# Nanobody substitutions against a DUF4406 domain protein

The surface this nanobody covered, on a DUF4406 domain-containing protein from Porphyromonas levii, combined a glycine- and proline-containing loop, a helix bearing aromatic side chains, and a polar, acidic patch. Nothing here was measured: both structures and binding outcomes were computed.

Target sequence: MKQRIYISGPISGIPFDEAKIRFELAELKLRTAYPNAKMVNPTKHPLPKGMRWEWYMLIDLFLLSFCTHIYQLEGWENSDGAVIEERWSQHMKIKKVLLEPEKSLEKK

Starting nanobody: EVQLVESGGGLVQTGDSLRLSCAASGSGFGTYAMAWFRQAPGKQRELVARVSPLGRLDYADFAKVRFTISRDTAKQTVYLQMSSLRPEDTAVYYCAVLMPSEDYWGQGTQVTVSS

A model of the two together, with the target as the first chain:
């Protein structure tokens, strides 16, 4: 079974360059932990400029709907889009991913 | 395309109040996150306050008590009311519309707070 992991977090509430960096770092960590999973990173998709925020949200929810897992960046609770994605993921029974491999490395 | 016009900056004294305004033009104004950022010389740009597409307000810690962001959707304008200004608030203040694919920035307005 192939896993598809959607990366969720603040995008439209912070500068886009900052969001891109945060999402790319998360993607790298996820690829290390789940080398066979496909990553869905919404900051990497070419989207038409000047669309209403609701259309960007609809596209993201569509992409999330085909994912098996969701990974939530720190701060997602304060992002309108990420909160909607959380509610949608619960409805669609999309599983959450937890990443804490660095804590186990500290022990040994 | 969104165009931003900022106003209200200037030179004030410690303890004064100042109101910044940012008028946005373009389609869909009420559906975008809008924010105020500031950048002091030699420092990184930092968030001051923002209003989300659905109207949620968020403030940096230094701004929570002294600053208020508000939005007038009918006028397509966002405001930053700054009270109890301090010399450390001296910076260029930028209005921004934050989009999922790119951001739009104003030219910035200088706020200088003297002792």
């Amino acid at each position: 079974m192939k896993q598809r992991i959607y990366i969720s977090g603040p995008i439209s509430g912070i500068p886009f360059d900052e969001a891109k960096i945060r999402f790319e770092l998360a993607e790298l960590k996820l690829r290390t932990a789940y080398p066979n999973a496909k990553m869905v990173n919404p900051t990497k998709h070419p989207l038409p400029k000047g669309m209403r925020w609701e259309w960007y949200m609809l596209i993201d929810l569509f992409l999330l709907s085909f994912c098996t897992h969701i990974y939530q960046l720190e701060g997602w609770e304060n992002s309108d889009g990420a909160v909607i994605e959380e509610r949608w993921s619960q409805h669609m029974k999309i599983k959450k991913v937890l990443l804490e491999p660095e804590k186990s490395l500290e022990k040994k | 395309e969104v165009q931003l016009v900022e106003s209200g900056g200037g030179l004030v004294q410690t303890g004064d109040s100042l109101r910044l305004s940012c008028a946005a033009s373009g389609s869909g104004f009420g559906t975008y996150a809008m924010a105020w950022f500031r950048q002091a010389p030699g420092k990184q740009r930092e968030l001051v306050a923002r209003v989300s597409p659905l109207g949620r307000l968020d403030y940096a810690d230094f701004a929570k008590v002294r600053f208020t962001i508000s939005r007038d959707t009918a006028k397509q304008t966002v405001y930053l009311q700054m009270s109890s200004l301090r010399p450390e608030d001296t910076a260029v203040y930028y209005c921004a519309v934050l989009m999922p694919s790119e951001d739009y920035w104003g030219q910035g307005t200088q706020v200088t707070v003297s002792s």

Numbering runs sequentially along each chain, without an antibody scheme. Every substitution was in the nanobody, and each design was compared with the reference, the best design up to that point.

## Aspartate 103 to leucine

Predicted binding moved downward. In CDR3, Asp103 had rested against target Pro15 and Phe16 and hydrogen-bonded to the Phe16 backbone. Leucine cannot make that bond, a plausible cause, though the variant could not be placed reliably.

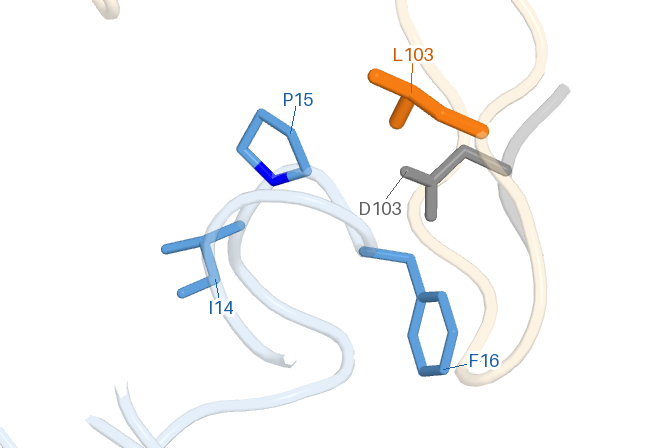
Aspartate 103 to leucine beside target Pro15 and Phe16, with the old side chain gray, the new one orange and target residues blue. Here and below, any dashes link polar atoms that lie close in one sampled model; a bond that most other predictions lack is treated as absent in the text.

## Proline 53 to histidine

This probably left binding just as tight. Histidine kept the CDR2 proline's contact with target Trp53 and added a backbone hydrogen bond to target Asp80. Nanobody Leu54 and Met99 lost aromatic contacts, perhaps offsetting the gain, and the reference stayed.

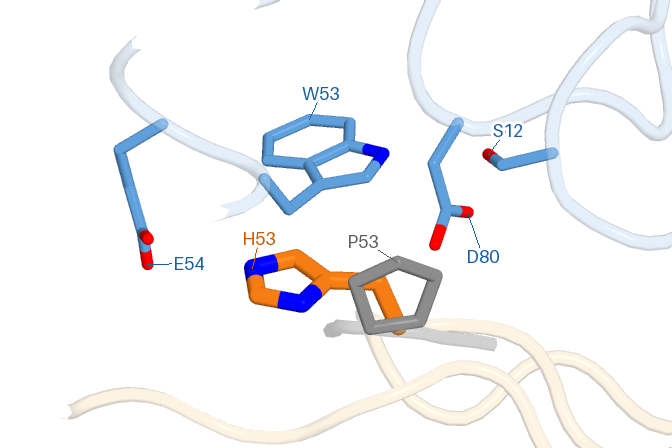
Proline 53 to histidine near target Trp53 and Asp80.

## Arginine 56 to tyrosine

Predicted affinity came out lower. Arg56 in CDR2 had formed a salt bridge with target Asp80, which neutral tyrosine cannot replace. With no dependable pose, that explanation remained an inference.

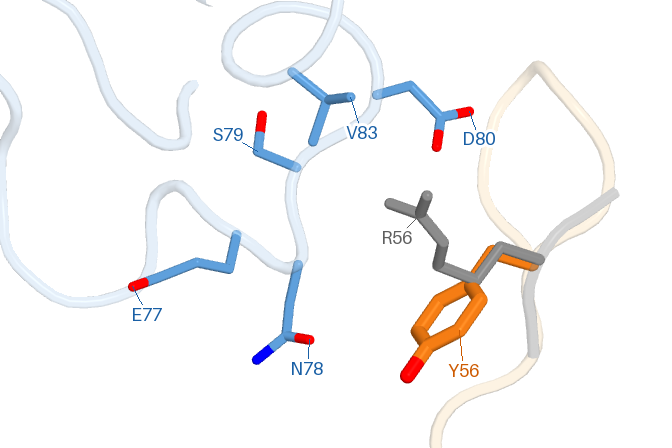
Arginine 56 to tyrosine near target Asn78 and Asp80.

## Aspartate 103 to tyrosine

The prediction was poorer binding, again without a trustworthy pose. Like leucine, tyrosine offered more hydrophobic surface, but the site seemed to prefer a short hydrogen-bond acceptor facing the target's Phe16 backbone.

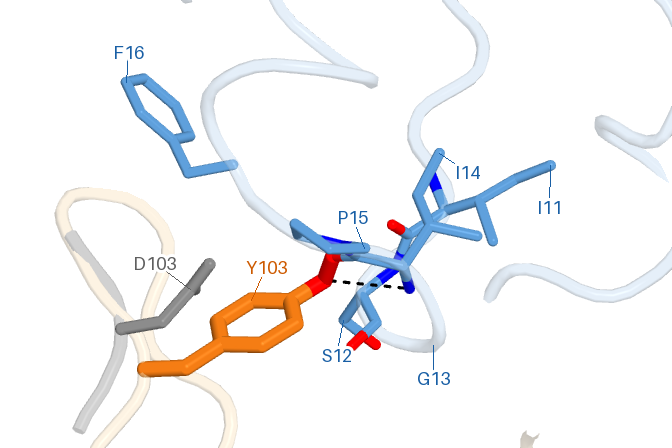
Aspartate 103 to tyrosine beside target Pro15 and Phe16.

## Tyrosine 32 to arginine and methionine 99 to glutamine

The pair was predicted to enhance affinity and became the reference. In CDR1, Tyr32 had only grazed target Gly50 through Trp53, whereas arginine hydrogen-bonded to the Gly50 backbone. Glutamine loosened methionine's contact with target Tyr56. Nanobody Ala33 met target Ser12, while Pro100 shifted from that serine to target Ile11. Neither substitution could be credited alone.

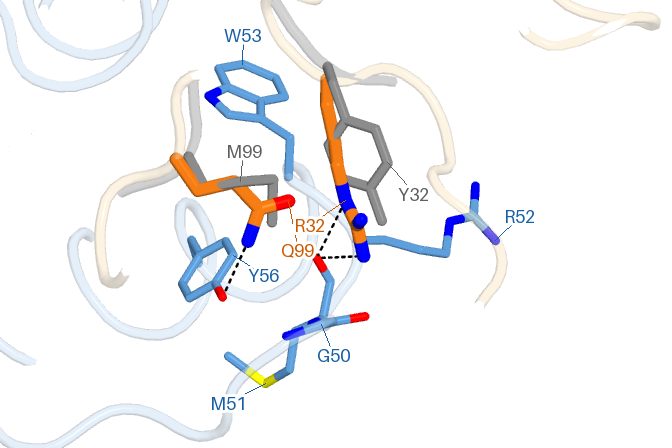
Tyrosine 32 to arginine and methionine 99 to glutamine near target Gly50, Met51 and Tyr56.

## Glutamine 99 to tyrosine

The modelled interaction was weakened. Gln99 had lightly brushed target Phe16, Met51 and Tyr56. Tyrosine leaned on target Gly50, and nanobody Pro100 lost target Ile11, suggesting that the rigid ring displaced CDR3.

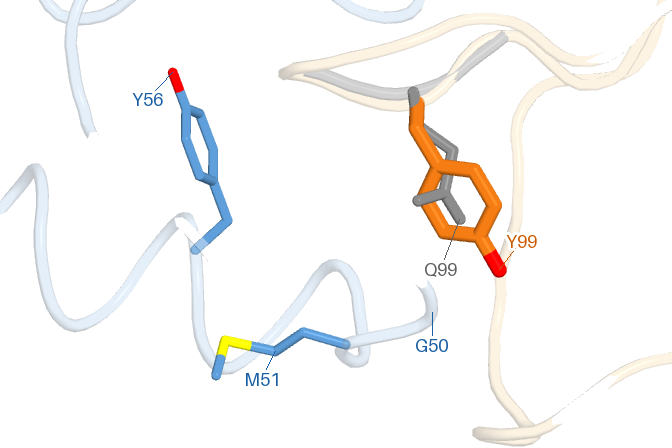
Glutamine 99 to tyrosine near target Gly50, Met51 and Tyr56.

## Glutamate 102 to tryptophan

In the model, binding moved neither up nor down. Tryptophan retained glutamate's contact with target Lys49 and also touched and hydrogen-bonded to target Tyr56. Nanobody Leu98 gained a backbone bond to target Gly13. These additions did not explain the flat result, and Glu102 stayed.

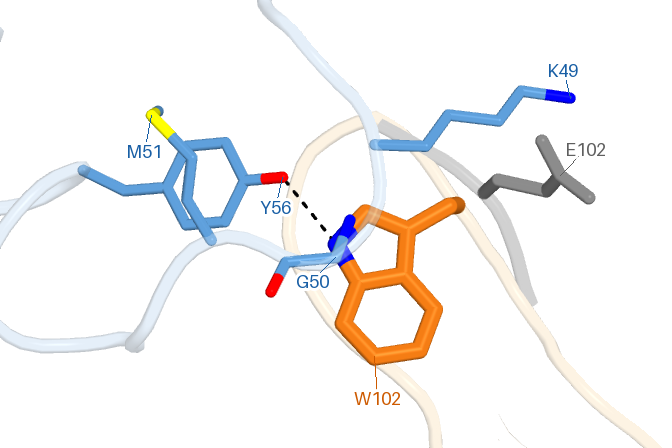
Glutamate 102 to tryptophan near target Lys49 and Tyr56.

## Serine 52 to lysine

This probably tightened binding, and it was carried forward. Ser52 in CDR2 had hydrogen-bonded to target Asp80, while the longer lysine reached the backbone and side chain of target Asn78. Nanobody Asp58 also bonded to Asn78, and Leu98 to the target's Gly13 backbone. Positive charge may have suited this acidic neighborhood, although lysine formed no salt bridge.

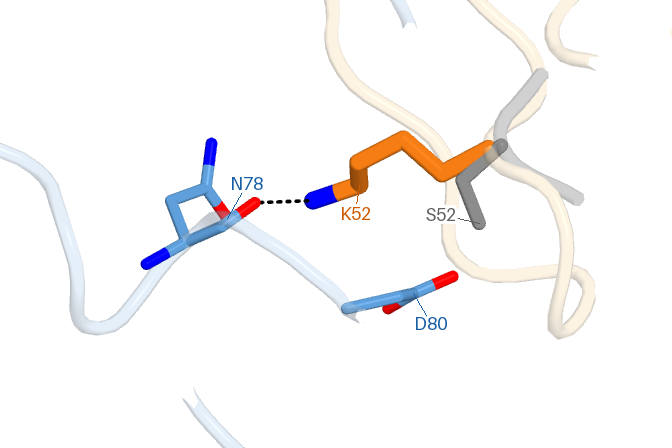
Serine 52 to lysine near target Asn78 and Asp80.

## Threonine 31 to serine

Computed affinity stayed about where it was, so Thr31 remained. Both residues hydrogen-bonded to target Glu54 from CDR1. Serine traded threonine's close packing for a backbone bond, and nanobody Gln99 gained a bond to the target's Met51 backbone. The methyl group appeared dispensable.

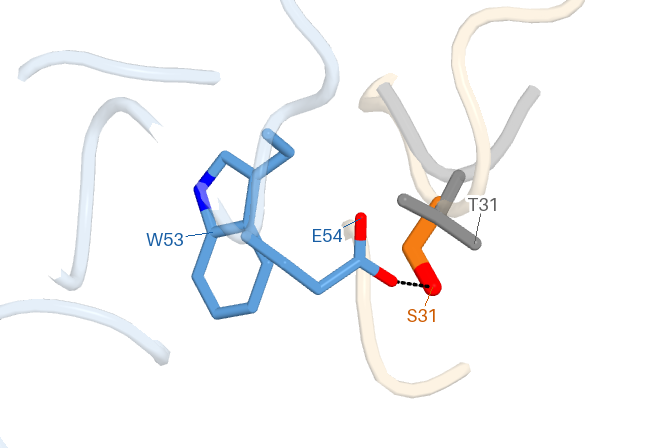
Threonine 31 to serine near target Trp53 and Glu54.

## Leucine 98 to aspartate and serine 101 to aspartate

The forecast was much poorer binding, with no reliable pose. Leu98 had covered target Gly13, Ile14 and Pro15, and Ser101 had hydrogen-bonded to target Tyr56. Burying charge against largely nonpolar surface could have been costly, as could crowding acids beside nanobody Glu102 and Asp103, but the substitutions were not separated.

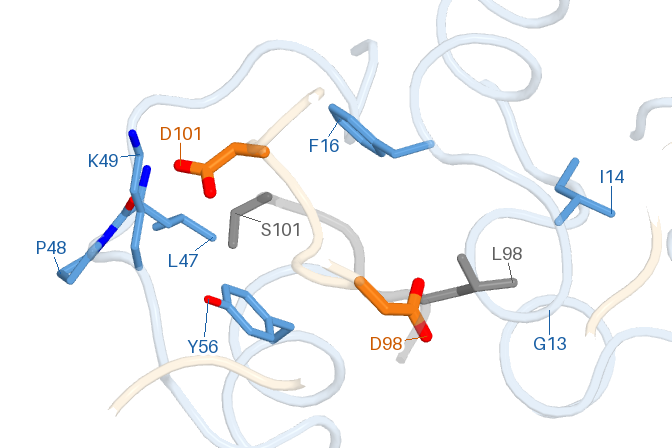
Leucine 98 and serine 101, each to aspartate, near target Gly13, Ile14 and Tyr56.

## Serine 101 to tryptophan

This variant was predicted to lower affinity. Tryptophan spread across target Phe16, Thr43, His45, Leu47 and Tyr56 but gave up serine's hydrogen bond to Tyr56. Nanobody Glu102 swapped its salt bridge with target Lys49 for a bond to the target's Gly50 backbone. The extra surface apparently did not repay the rearrangement.

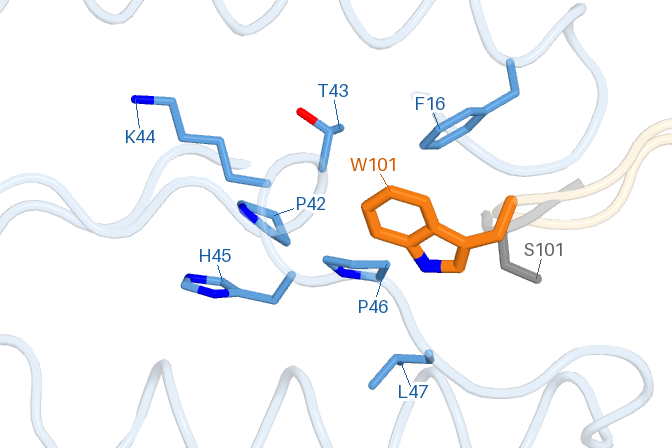
Serine 101 to tryptophan near target Phe16, Thr43, His45 and Leu47.

## Glutamate 102 to asparagine and aspartate 103 to isoleucine

The predicted interaction was greatly weakened, and the nanobody adopted a different pose. The Glu102 salt bridge to target Lys49 and the Asp103 bond to target Phe16 disappeared. Isoleucine lay against target Glu18 and Arg22, with asparagine just skimming Arg22. This fitted an anchoring role for Asp103, without isolating it.

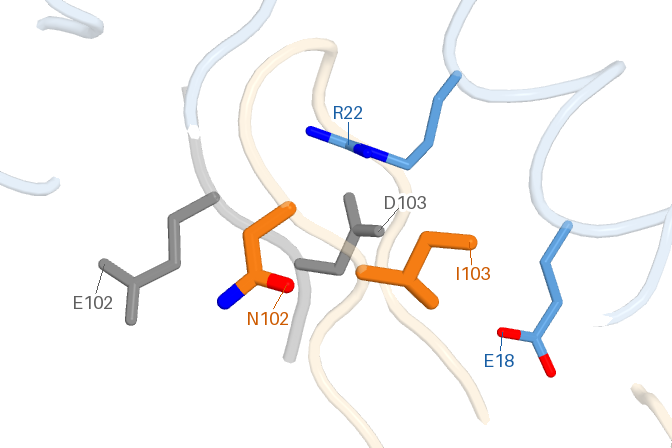
Glutamate 102 to asparagine and aspartate 103 to isoleucine near target Glu18 and Arg22, with the old nanobody laid onto the new pose.

## Arginine 32 to tyrosine and alanine 33 to serine

Modelled binding moved sharply downward. Arg32 had by now only light contacts, while tyrosine bonded to the target's Met51 backbone and touched target Arg52. Serine replaced alanine's packing against target Ser12 with a bond to its backbone. However, nanobody Leu98 lost its bond to target Gly13 and contact with target Pro15, and Pro100 slid from target Ile11 to Ser12. Either substitution might have unsettled CDR3.

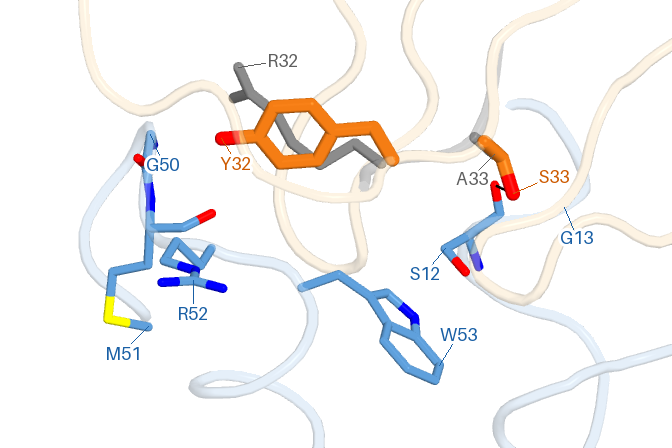
Arginine 32 to tyrosine and alanine 33 to serine near target Ser12, Met51 and Arg52.

## Leucine 98 to threonine

This probably left the nanobody binding less tightly. Threonine still touched target Gly13 and Ile14, but lost target Pro15, and a side-chain bond to Gly13 replaced the backbone pairing. It seemed too short to cover the loop.

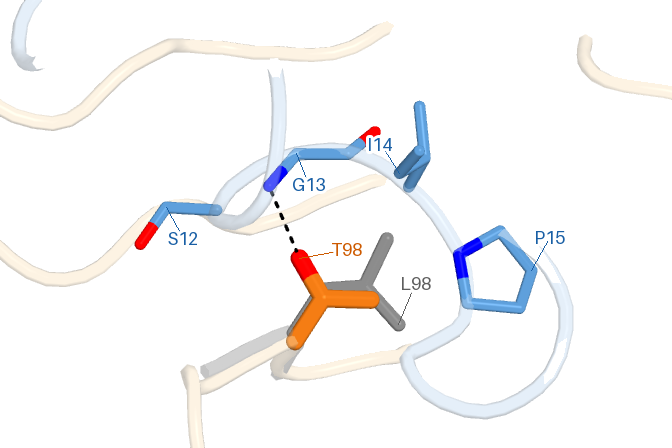
Leucine 98 to threonine beside target Gly13, Ile14 and Pro15.

## Arginine 56 to tyrosine and leucine 98 to methionine

Predicted affinity fell far lower, and no credible pose emerged. Besides its salt bridge to target Asp80, Arg56 had now engaged target Asn78 and the Glu77 backbone. Tyrosine alone had already fared worse, so the effect of exchanging branched leucine for flexible methionine over the target's Gly13 loop remained uncertain.

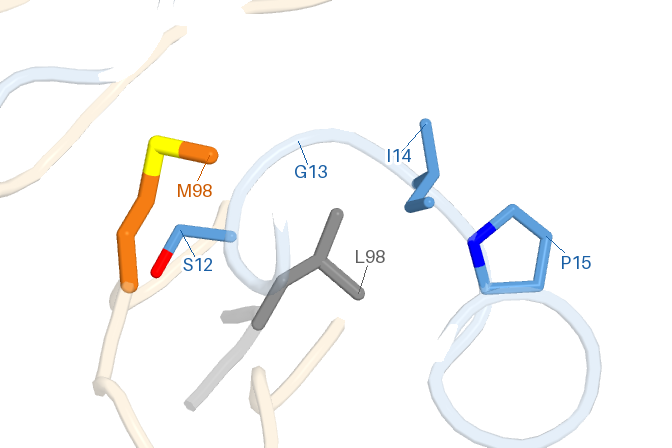
Leucine 98 to methionine beside target Gly13, Ile14 and Pro15.

## Proline 100 to alanine

The prediction was improved binding, and alanine was kept. Proline had pressed against target Ile11 and Tyr56, whereas alanine only brushed target Ile11, Ser12 and Phe16. Neighboring Gln99 now bonded to the target's Met51 backbone and settled against target Trp53 and Tyr56, although Glu102 lost its salt bridge to target Lys49. Removing the proline ring may have let CDR3 fit more closely.

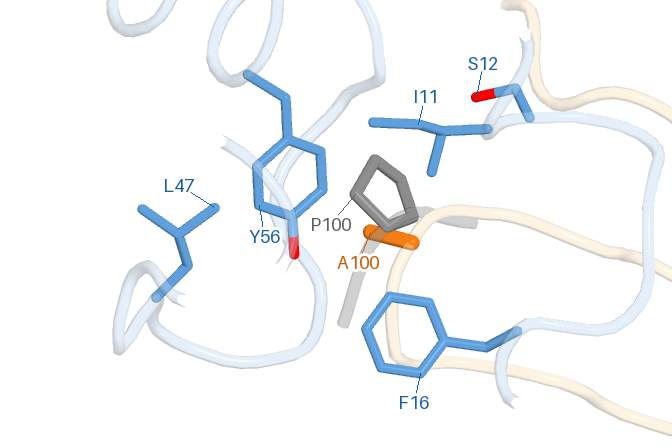
Proline 100 to alanine near target Ile11, Ser12, Phe16 and Tyr56.

## The resulting nanobody

The best design overall carried tyrosine 32 to arginine, serine 52 to lysine, methionine 99 to glutamine and proline 100 to alanine. It was predicted to bind far better than the start, with moderate confidence in the interface.

Final sequence: EVQLVESGGGLVQTGDSLRLSCAASGSGFGTRAMAWFRQAPGKQRELVARVKPLGRLDYADFAKVRFTISRDTAKQTVYLQMSSLRPEDTAVYYCAVLQASEDYWGQGTQVTVSS

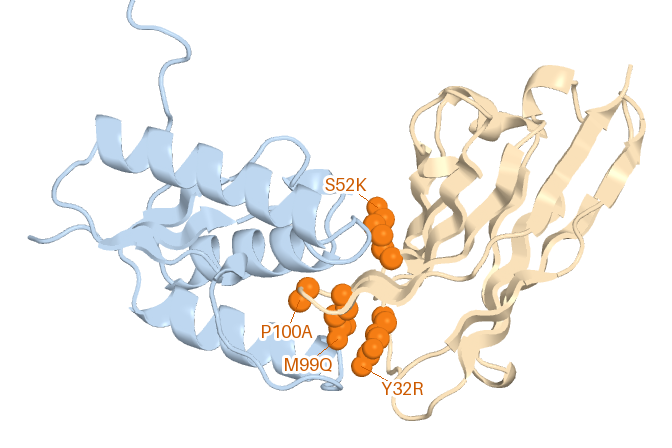
The final complex, with the target pale blue, the nanobody pale orange and the changed side chains as orange spheres.

## What this target wanted

The predictions favored a nanobody gripping the target's Gly13 to Phe16 loop with hydrophobic Leu98 and a short acceptor, Asp103, supported by unchanged Phe37, Arg50 and Trp105. At the target's Glu77 to Asp80 patch, they favored long, positive side chains, Lys52 and Arg56. Near target Trp53 and Tyr56, they preferred Gln99 followed by small Ala100 and Ser101. Arg32 and Ala33 were favored together, while nanobody positions 31, 53 and 102 each tolerated an alternative.

The predictions argued against hydrophobic replacements for Asp103, tyrosine in place of Arg56, a short polar residue at 98, and bulky aromatics at 99 or 101. Added contacts often brought no predicted gain, so each substitution was best judged by what happened to its neighbors as well.